Client: The target is a DUF7793 domain-containing protein from Bacteroidota, and I have a 94-residue minibinder for it. How does the starting design sit?

Target sequence: MSIYPNFKLCKTFPYGSIYKHDTRNIAMVVYAVDATIDLEEAQQIVQEVKSIVDINKNLFGVTMTLKGSTATEKARNFFANDKFSQEITKAMALVIHQLPQRLMLKIYLKFNKPKSPIKAFKSLSSAMNWINTIEHSLIKEHDEIYS

Starting design: SKSKREKVAEKGVGRVLDMIDEYKMTAKEVYEIIEDYLEEDGFDIEEFKQLKGFKRLKKAGDDKEVMKEAAREILLIATLREIANDPDYDFDDN

Backbone model:
């Protein structure tokens, strides 16, 4: 039983935890307070997410950055070039509570052009609402093509 | 001595400055991204443009140290205002 409604805990590391939505193809990574995600941690995250999701369905990601967590240059470069992160995930919502961390994302996006939408939010609830909008638009787009 | 709020803000802003160095951003790029971000985040951008930091950043040119000190001033003010306006803001242990 996880503390996040409708998500189950799949794996815990010292730097954070990985959850899967009970019924939807959504993975959630929650970075621990003051965690530093370096290359090795980034690789572990992608490997674990791959093992819990269905790559044949639209995949959505949520990343929650608790206070003080950050990713190193090597980790950011890994995520920017990783095919799973950039091509398989249809949208990534980042829940970021602090202004400097949200600005770091904006700088990251200026220099690392993602193939799928990435957006920051101050709460999990707003992040989930945005993911719902993207998921719904993908269903509507499919219906229009095949109608 | 600095409060917990000031220490948290300085740590976060320092990480932004490190990224500015990492990506070798120009003063123009730094000005534009900070301006866009503060406006998106709901700050009164016209008020912020009156800060010494914004004026210095606009004039920094190739002077990396002036650019970074100007950016630091702007970002500390913005971050401290966010912390002050968030009743649920938790501070990290230092």
């Amino acid at each position: 039983m996880s503390i996040y409604p409708n998500f189950k805990l799949c794996k815990t590391f010292p730097y954070g935890s990985i959850y899967k939505h009970d019924t939807r193809n959504i993975a959630m990574v929650v970075y621990a307070v003051d965690a530093t995600i370096d290359l090795e941690e980034a690789q572990q995250i992608v490997q674990e997410v791959k093992s819990i999701v269905d790559i044949n369905k639209n995949l959505f990601g949520v990343t929650m950055t608790l206070k003080g967590s950050t990713a190193t240059e090597k980790a950011r470069n890994f995520f920017a070039n990783d095919k799973f992160s950039q091509e398989i995930t249809k949208a990534m919502a980042l829940v970021i509570h602090q202004l400097p961390q949200r600005l770091m994302l904006k700088i990251y996006l200026k220099f690392n052009k993602p193939k799928s939408p990435i957006k920051a939010f101050k709460s999990l609830s707003s992040a989930m609402n945005w993911i719902n909008t993207i998921e719904h638009s993908l269903i509507k787009e499919h219906d229009e093509i095949y109608s | 001595s600095k409060s917990k709020r000031e220490k948290v803000a300085e740590k976060g802003v320092g990480r932004v400055l490190d990224m500015i160095d990492e990506y070798k951003m120009t003063a123009k790029e730094v000005y534009e991204i900070i301006e866009d971000y503060l406006e998106e985040d709901g700050f009164d951008i016209e008020e912020f443009k009156q800060l010494k930091g914004f004026k210095r950043l606009k004039k920094a040119g190739d002077d990396k140290e002036v650019m970074k000190e100007a950016a630091r001033e702007i970002l500390l003010i913005a971050t401290l205002r966010e912390i002050a306006n968030d009743p649920d803001y938790d501070f990290d242990d230092n």

Consultant: Binder helices 1, 2 and 5 cover a hydrophobic stretch of the target running from L99 to F111. Around it, acidic binder residues pair with target R76, R102, K106 and K122, while Y89, in the binder's tail, touches target Q98. All structures and binding outcomes here are computed, with no measured affinities behind them.

Client: What does D90->H in that tail do?

Consultant: The ranking is essentially unchanged, so the start remains the incumbent, our best design so far. Either side chain only grazes target K67.

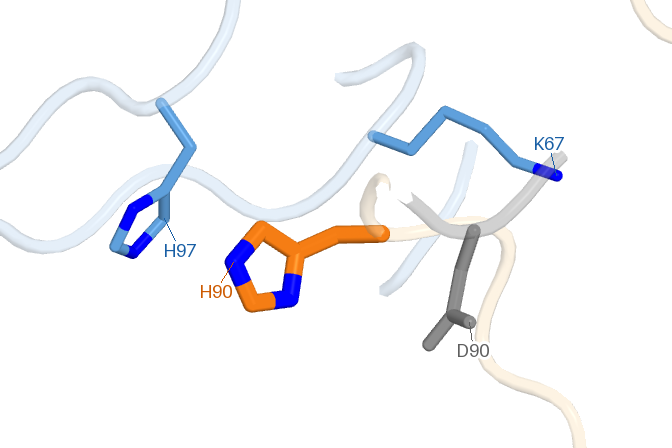
D90->H near target K67 and H97, with the old side chain gray, the new one orange and target residues blue. Here and below, any dashes link polar atoms that lie close in one sampled model; the text follows the consensus of the predictions, so the two can differ.

Client: And V16->L and Y23->L in helix 1, with I33->M in helix 2?

Consultant: This variant ranks about level. L16 adds target M104 to valine's contacts with P100 and L103. L23 keeps target F111 but loses I107 and the hydrogen bond to N112. M33 retains target I107 and trades K106 and K110 for L103. Gains and losses may cancel.

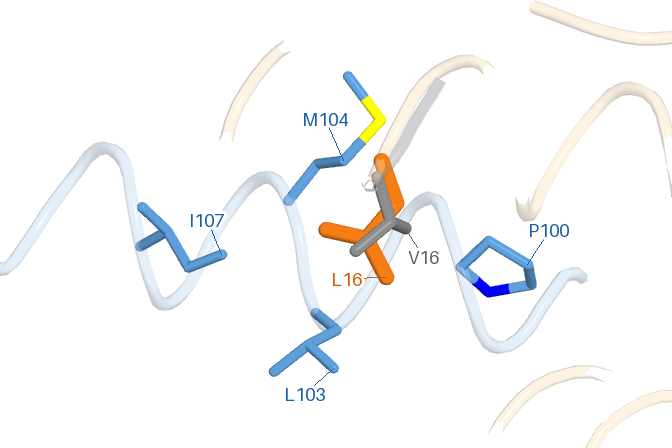
V16->L beside target P100, L103, M104 and I107, with the old binder laid onto the new pose.

Client: What about K4->E, early in helix 1?

Consultant: It ranks higher and becomes the incumbent. Neither residue has a lasting contact with the target, so the contacts leave the gain unexplained.

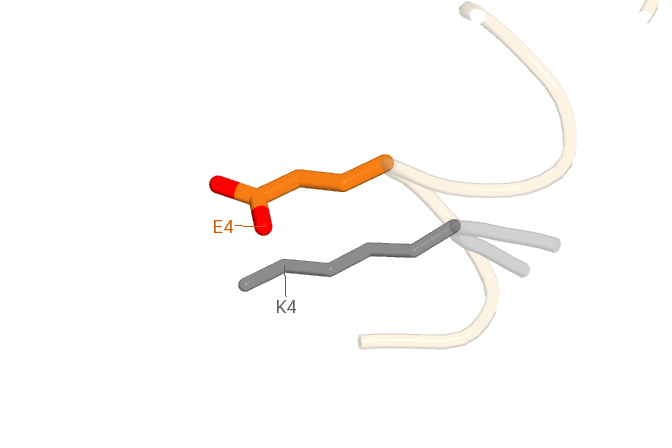
K4->E, with no target residue near enough to draw.

Client: How does D41->Q in helix 2 fare?

Consultant: Predicted binding hardly moves, and D41 stays. Its salt bridges with target R102 and K122 give way to a hydrogen bond with R102. Binder E82 picks up K122, which may compensate.

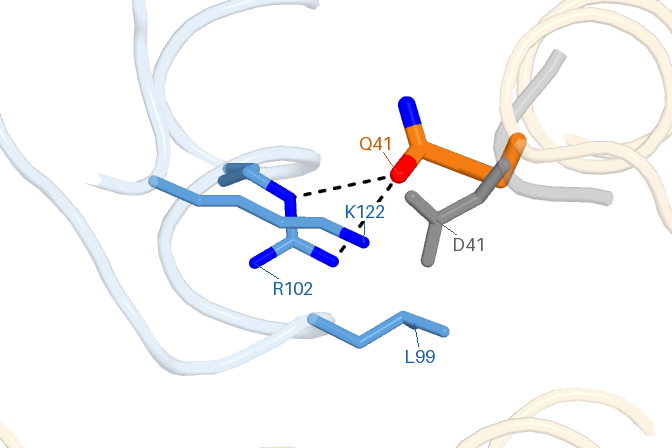
D41->Q with target L99, R102 and K122.

Client: Suppose we combine R15->N in helix 1, E82->D in helix 5 and D92->Q in the tail.

Consultant: The modelled interaction gets stronger, and all three are carried forward. N15 keeps target M104 but gives up T70 and a hydrogen bond to the G68 backbone. The shorter D82 still touches target L99 and pairs with R102, though without the bond to L99's backbone. Q92 rests against target H97, where aspartate had no steady partner. No single substitution can take the credit.

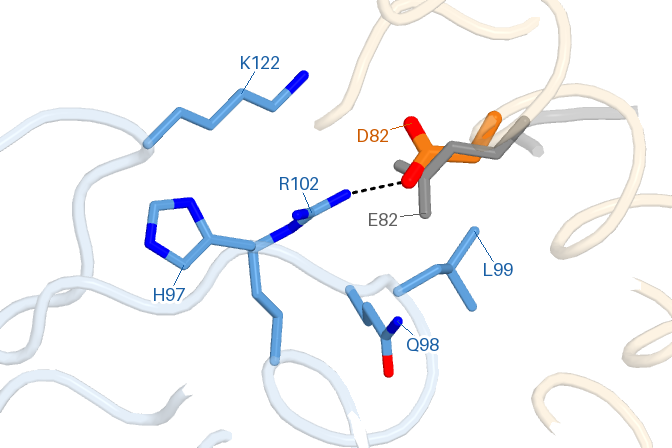
E82->D among target H97, Q98, L99, R102 and K122.

Client: What happens with Y89->F in the tail?

Consultant: It is predicted to boost binding and joins the incumbent. The ring still lies against target K67, and residue 89's backbone now hydrogen-bonds to that lysine. Binder E4 also pairs with K67, K11 bonds to the target D34 backbone, and Q92 reaches target L66, although binder D93 loses contacts. Removing the hydroxyl may let this region settle differently.

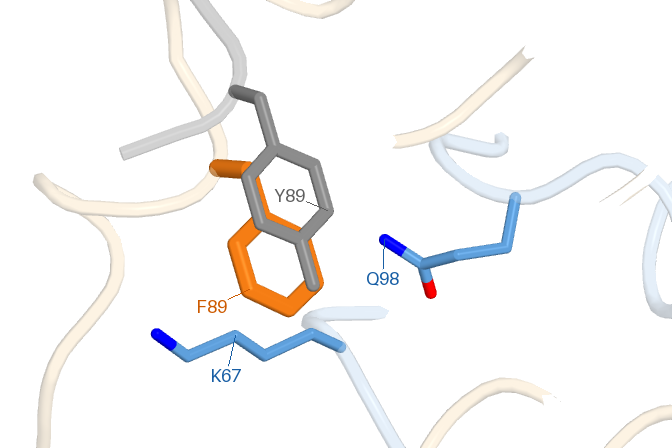
Y89->F beside target K67 and Q98.

Client: How about S3->K, D36->E and K49->L, in helices 1, 2 and 3?

Consultant: They make no appreciable difference in silico and are not kept. The longer E36 forms a salt bridge with target K106, which aspartate only brushes. Positions 3 and 49 have no steady target contact either way.

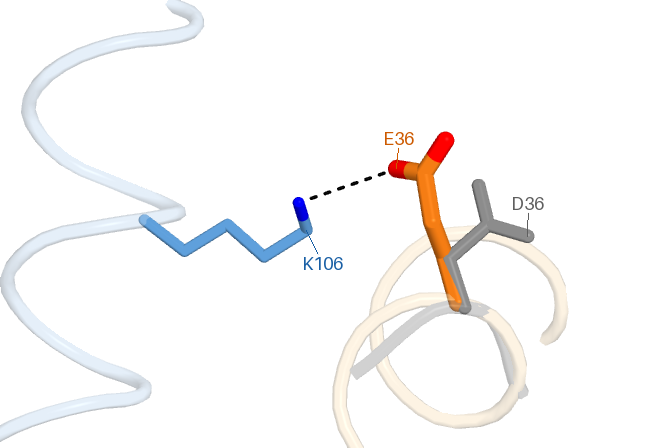
D36->E next to target K106.

Client: And Q92->L in the tail?

Consultant: That is expected to be a weaker binder, so Q92 stays. In the incumbent, glutamine touches target L66, K67 and H97, with hydrogen bonds to K67 involving both backbones. Leucine keeps only H97, and binder N94 lets go of target A32 and V33. The amide, which can hydrogen-bond where leucine's side chain cannot, probably helps anchor the tail.

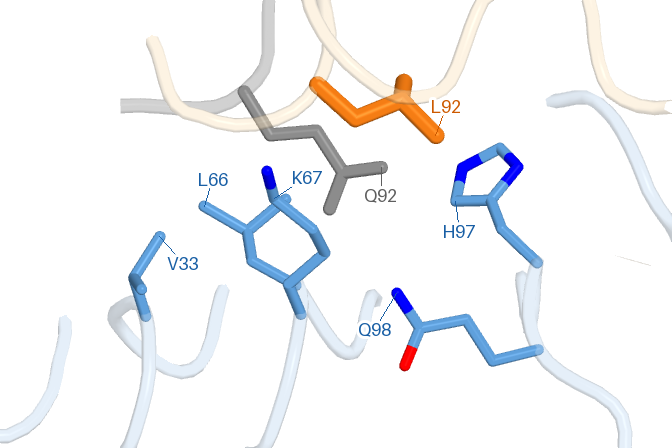
Q92->L amid target V33, L66, K67, H97 and Q98.

Client: What of V16->A, D41->A and L75->K, in helices 1, 2 and 5?

Consultant: The variant ranks far lower and is dropped. A16 keeps target L103 but loses P100 and M104. A41 forfeits the salt bridges with target R102 and K122. K75 still touches target L103, placing a charge against a hydrophobic side chain. Each could plausibly hurt, but their shares cannot be separated.

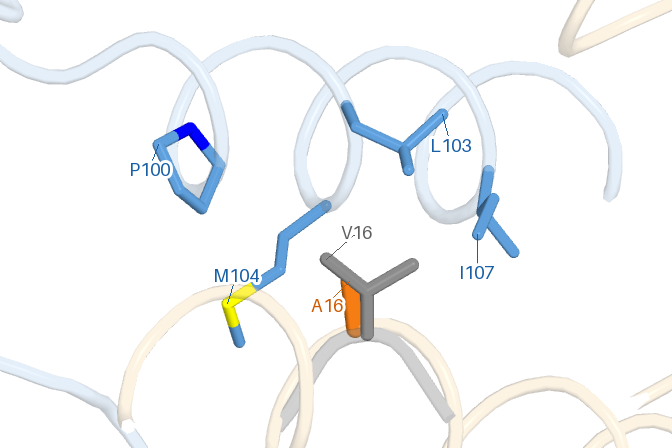
V16->A facing target P100, L103, M104 and I107.

Client: What does Y37->F in helix 2 do?

Consultant: It underperforms in silico, so tyrosine stays. Phenylalanine covers the same target residues, L99, R102, L103 and K106, but lacks the hydroxyl that bonds to R102. Binder Q92 also loses some of its hold on target L66 and K67. Either loss might contribute in this setting.

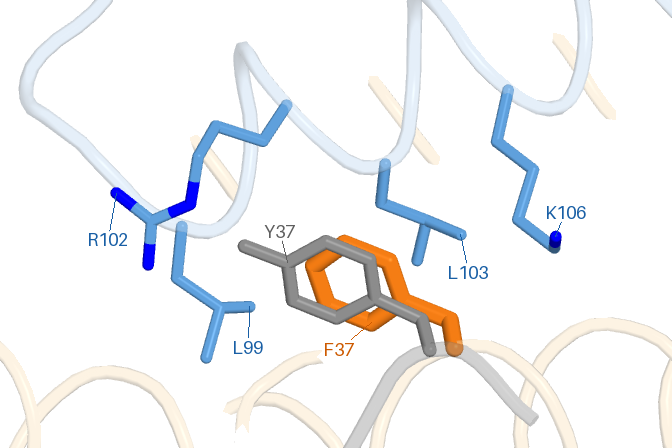
Y37->F against target L99, R102, L103 and K106.

Client: And its neighbor, D36->A?

Consultant: The ranking holds steady, as does the incumbent. Both residues merely skim target K106, so there seems little to lose.

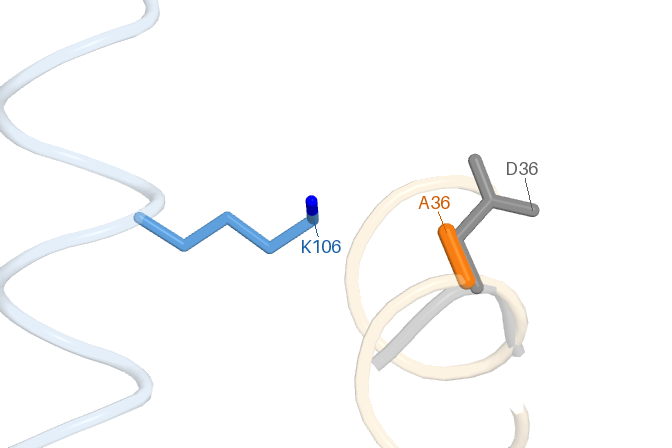
D36->A near target K106.

Client: What about E40->Q, a turn along that helix?

Consultant: Modelled binding is much the same, and E40 stays. A hydrogen bond replaces the salt bridge with target K106, suggesting that a neutral polar partner suffices.

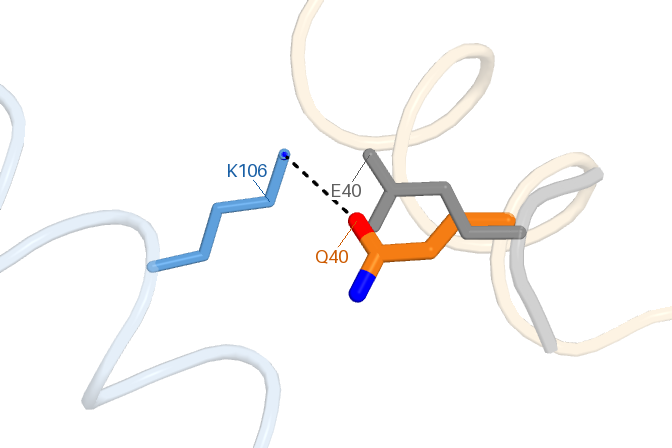
E40->Q beside target K106.

Client: How does Y37->R fare with T79->L and D82->T in helix 5?

Consultant: The modelled interaction gets much weaker, so none is kept. R37 bonds to the target A120 backbone, but loses L99 and brings positive charge close to R102. T82 has no steady contact, giving up aspartate's hold on target L99 and its salt bridge with R102. L79 touches target P100, as threonine does. Facing R102 with a like charge while removing an acidic partner is a plausible cause, though neither change is isolated.

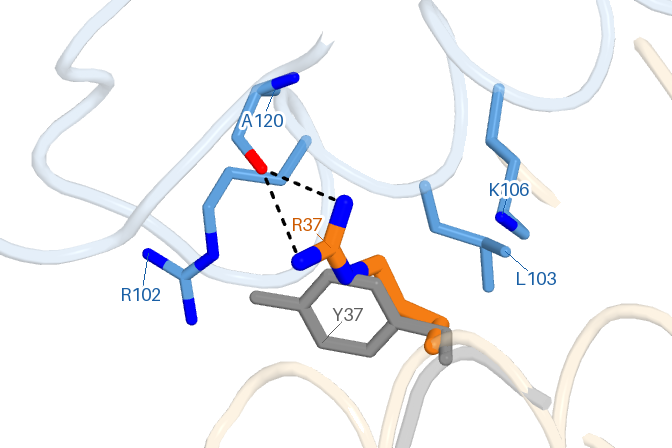
Y37->R with target R102, L103, K106 and A120, the old binder laid onto the new pose.

Client: What does D36->E do alone?

Consultant: It ranks alongside the incumbent, which stands. Glutamate again reaches target K106 for a salt bridge, perhaps adding little because binder E40 already pairs with that lysine.

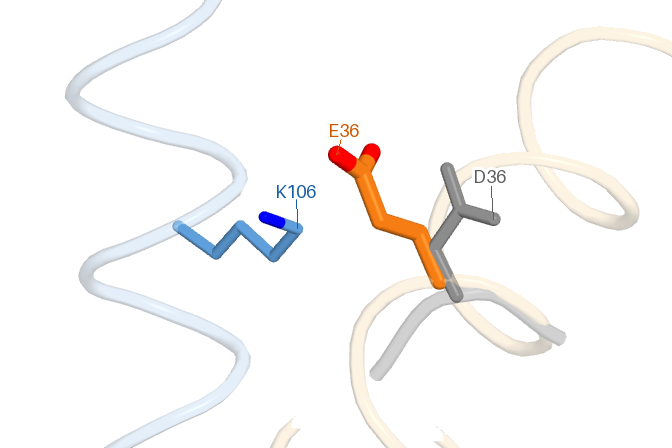
D36->E alongside target K106.

Client: And E29->K and Y37->W in helix 2, with F43->Y in the following loop?

Consultant: Predicted binding is about even, so the incumbent stays. K29 loses contact with target K110. W37 touches target L99 and L103 and bonds to L99's backbone, but leaves R102 and K106. Y43 meets target L99 as phenylalanine does. Binder D82 also loses its salt bridge with R102, so that pairing appears dispensable here.

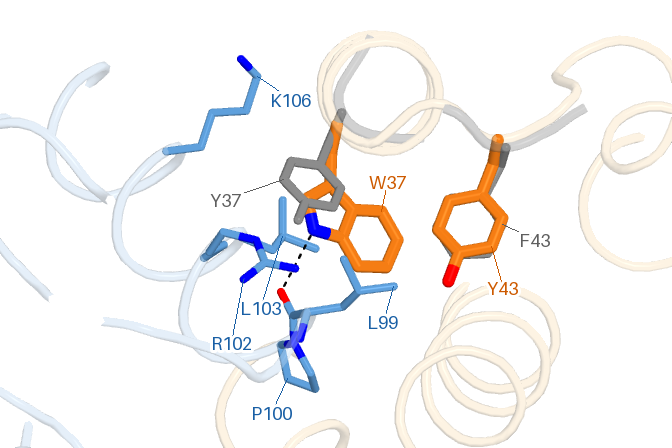
Y37->W and F43->Y around target L99, P100, R102, L103 and K106.

Client: What about K7->R and I20->F in helix 1, together with Y37->D?

Consultant: This variant outperforms the incumbent in silico and replaces it. R7 forms a salt bridge with target D34, where lysine had no steady contact. F20 rests on target I107, which isoleucine hardly reaches. D37 keeps target L103 and K106 but gives up L99 and R102, hydrogen bond included. Binder D36 gains a salt bridge with K106, while D41 loses the one with K122. An acid may suit these basic surroundings, or the helix 1 changes may outweigh a cost at position 37.

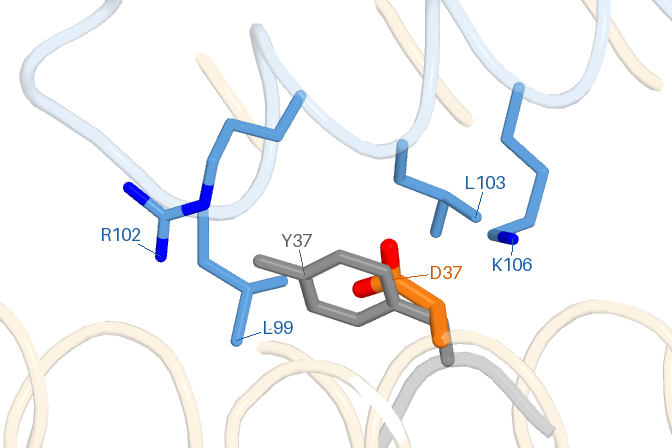
Y37->D near target L99, R102, L103 and K106.

Client: Which design comes out best overall?

Consultant: That last variant, which ranks far higher than the start and has a confidently predicted interface. It carries K4->E, K7->R, R15->N, I20->F, Y37->D, E82->D, Y89->F and D92->Q.

Final design: SKSERERVAEKGVGNVLDMFDEYKMTAKEVYEIIEDDLEEDGFDIEEFKQLKGFKRLKKAGDDKEVMKEAAREILLIATLRDIANDPDFDFQDN

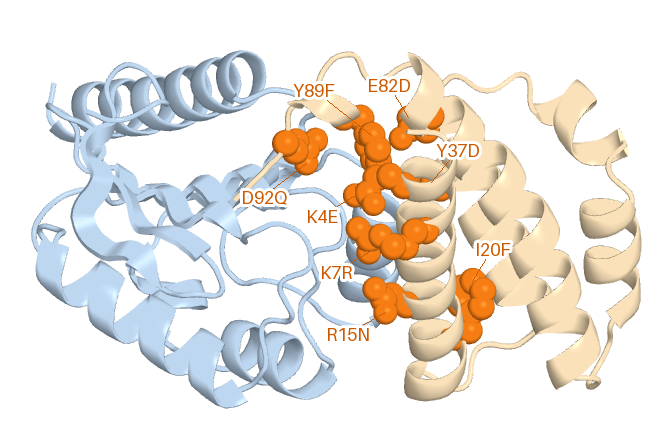
The whole final complex, with the target pale blue, the binder pale orange and side chains that differ from the start as orange spheres.

Client: So what does this target want from a binder?

Consultant: The predictions favor hydrophobic cover for target L99, P100, L103, M104, I107 and F111, supplied by binder V16, M19, F20, Y23, M25, I33, F43 and L75. Around that core, they favor acidic or polar side chains at binder positions 40, 41 and 82, facing target K106 and R102. Position 36 is permissive. Position 37 depends on context: tyrosine beats phenylalanine, yet the best design has aspartate.

At the target's loops, the clearest preferences are binder F89 and Q92 beside K67. In the final model, binder E4 also pairs with that lysine, while R7 and K11 pair with target D34.

The predictions argue against leucine at binder position 92. With less certainty, since these changes come in groups, they also disfavor shrinking V16, burying a charge at 75, placing a positive residue at 37, and replacing the acids at 41 or 82 with side chains too short to reach target R102.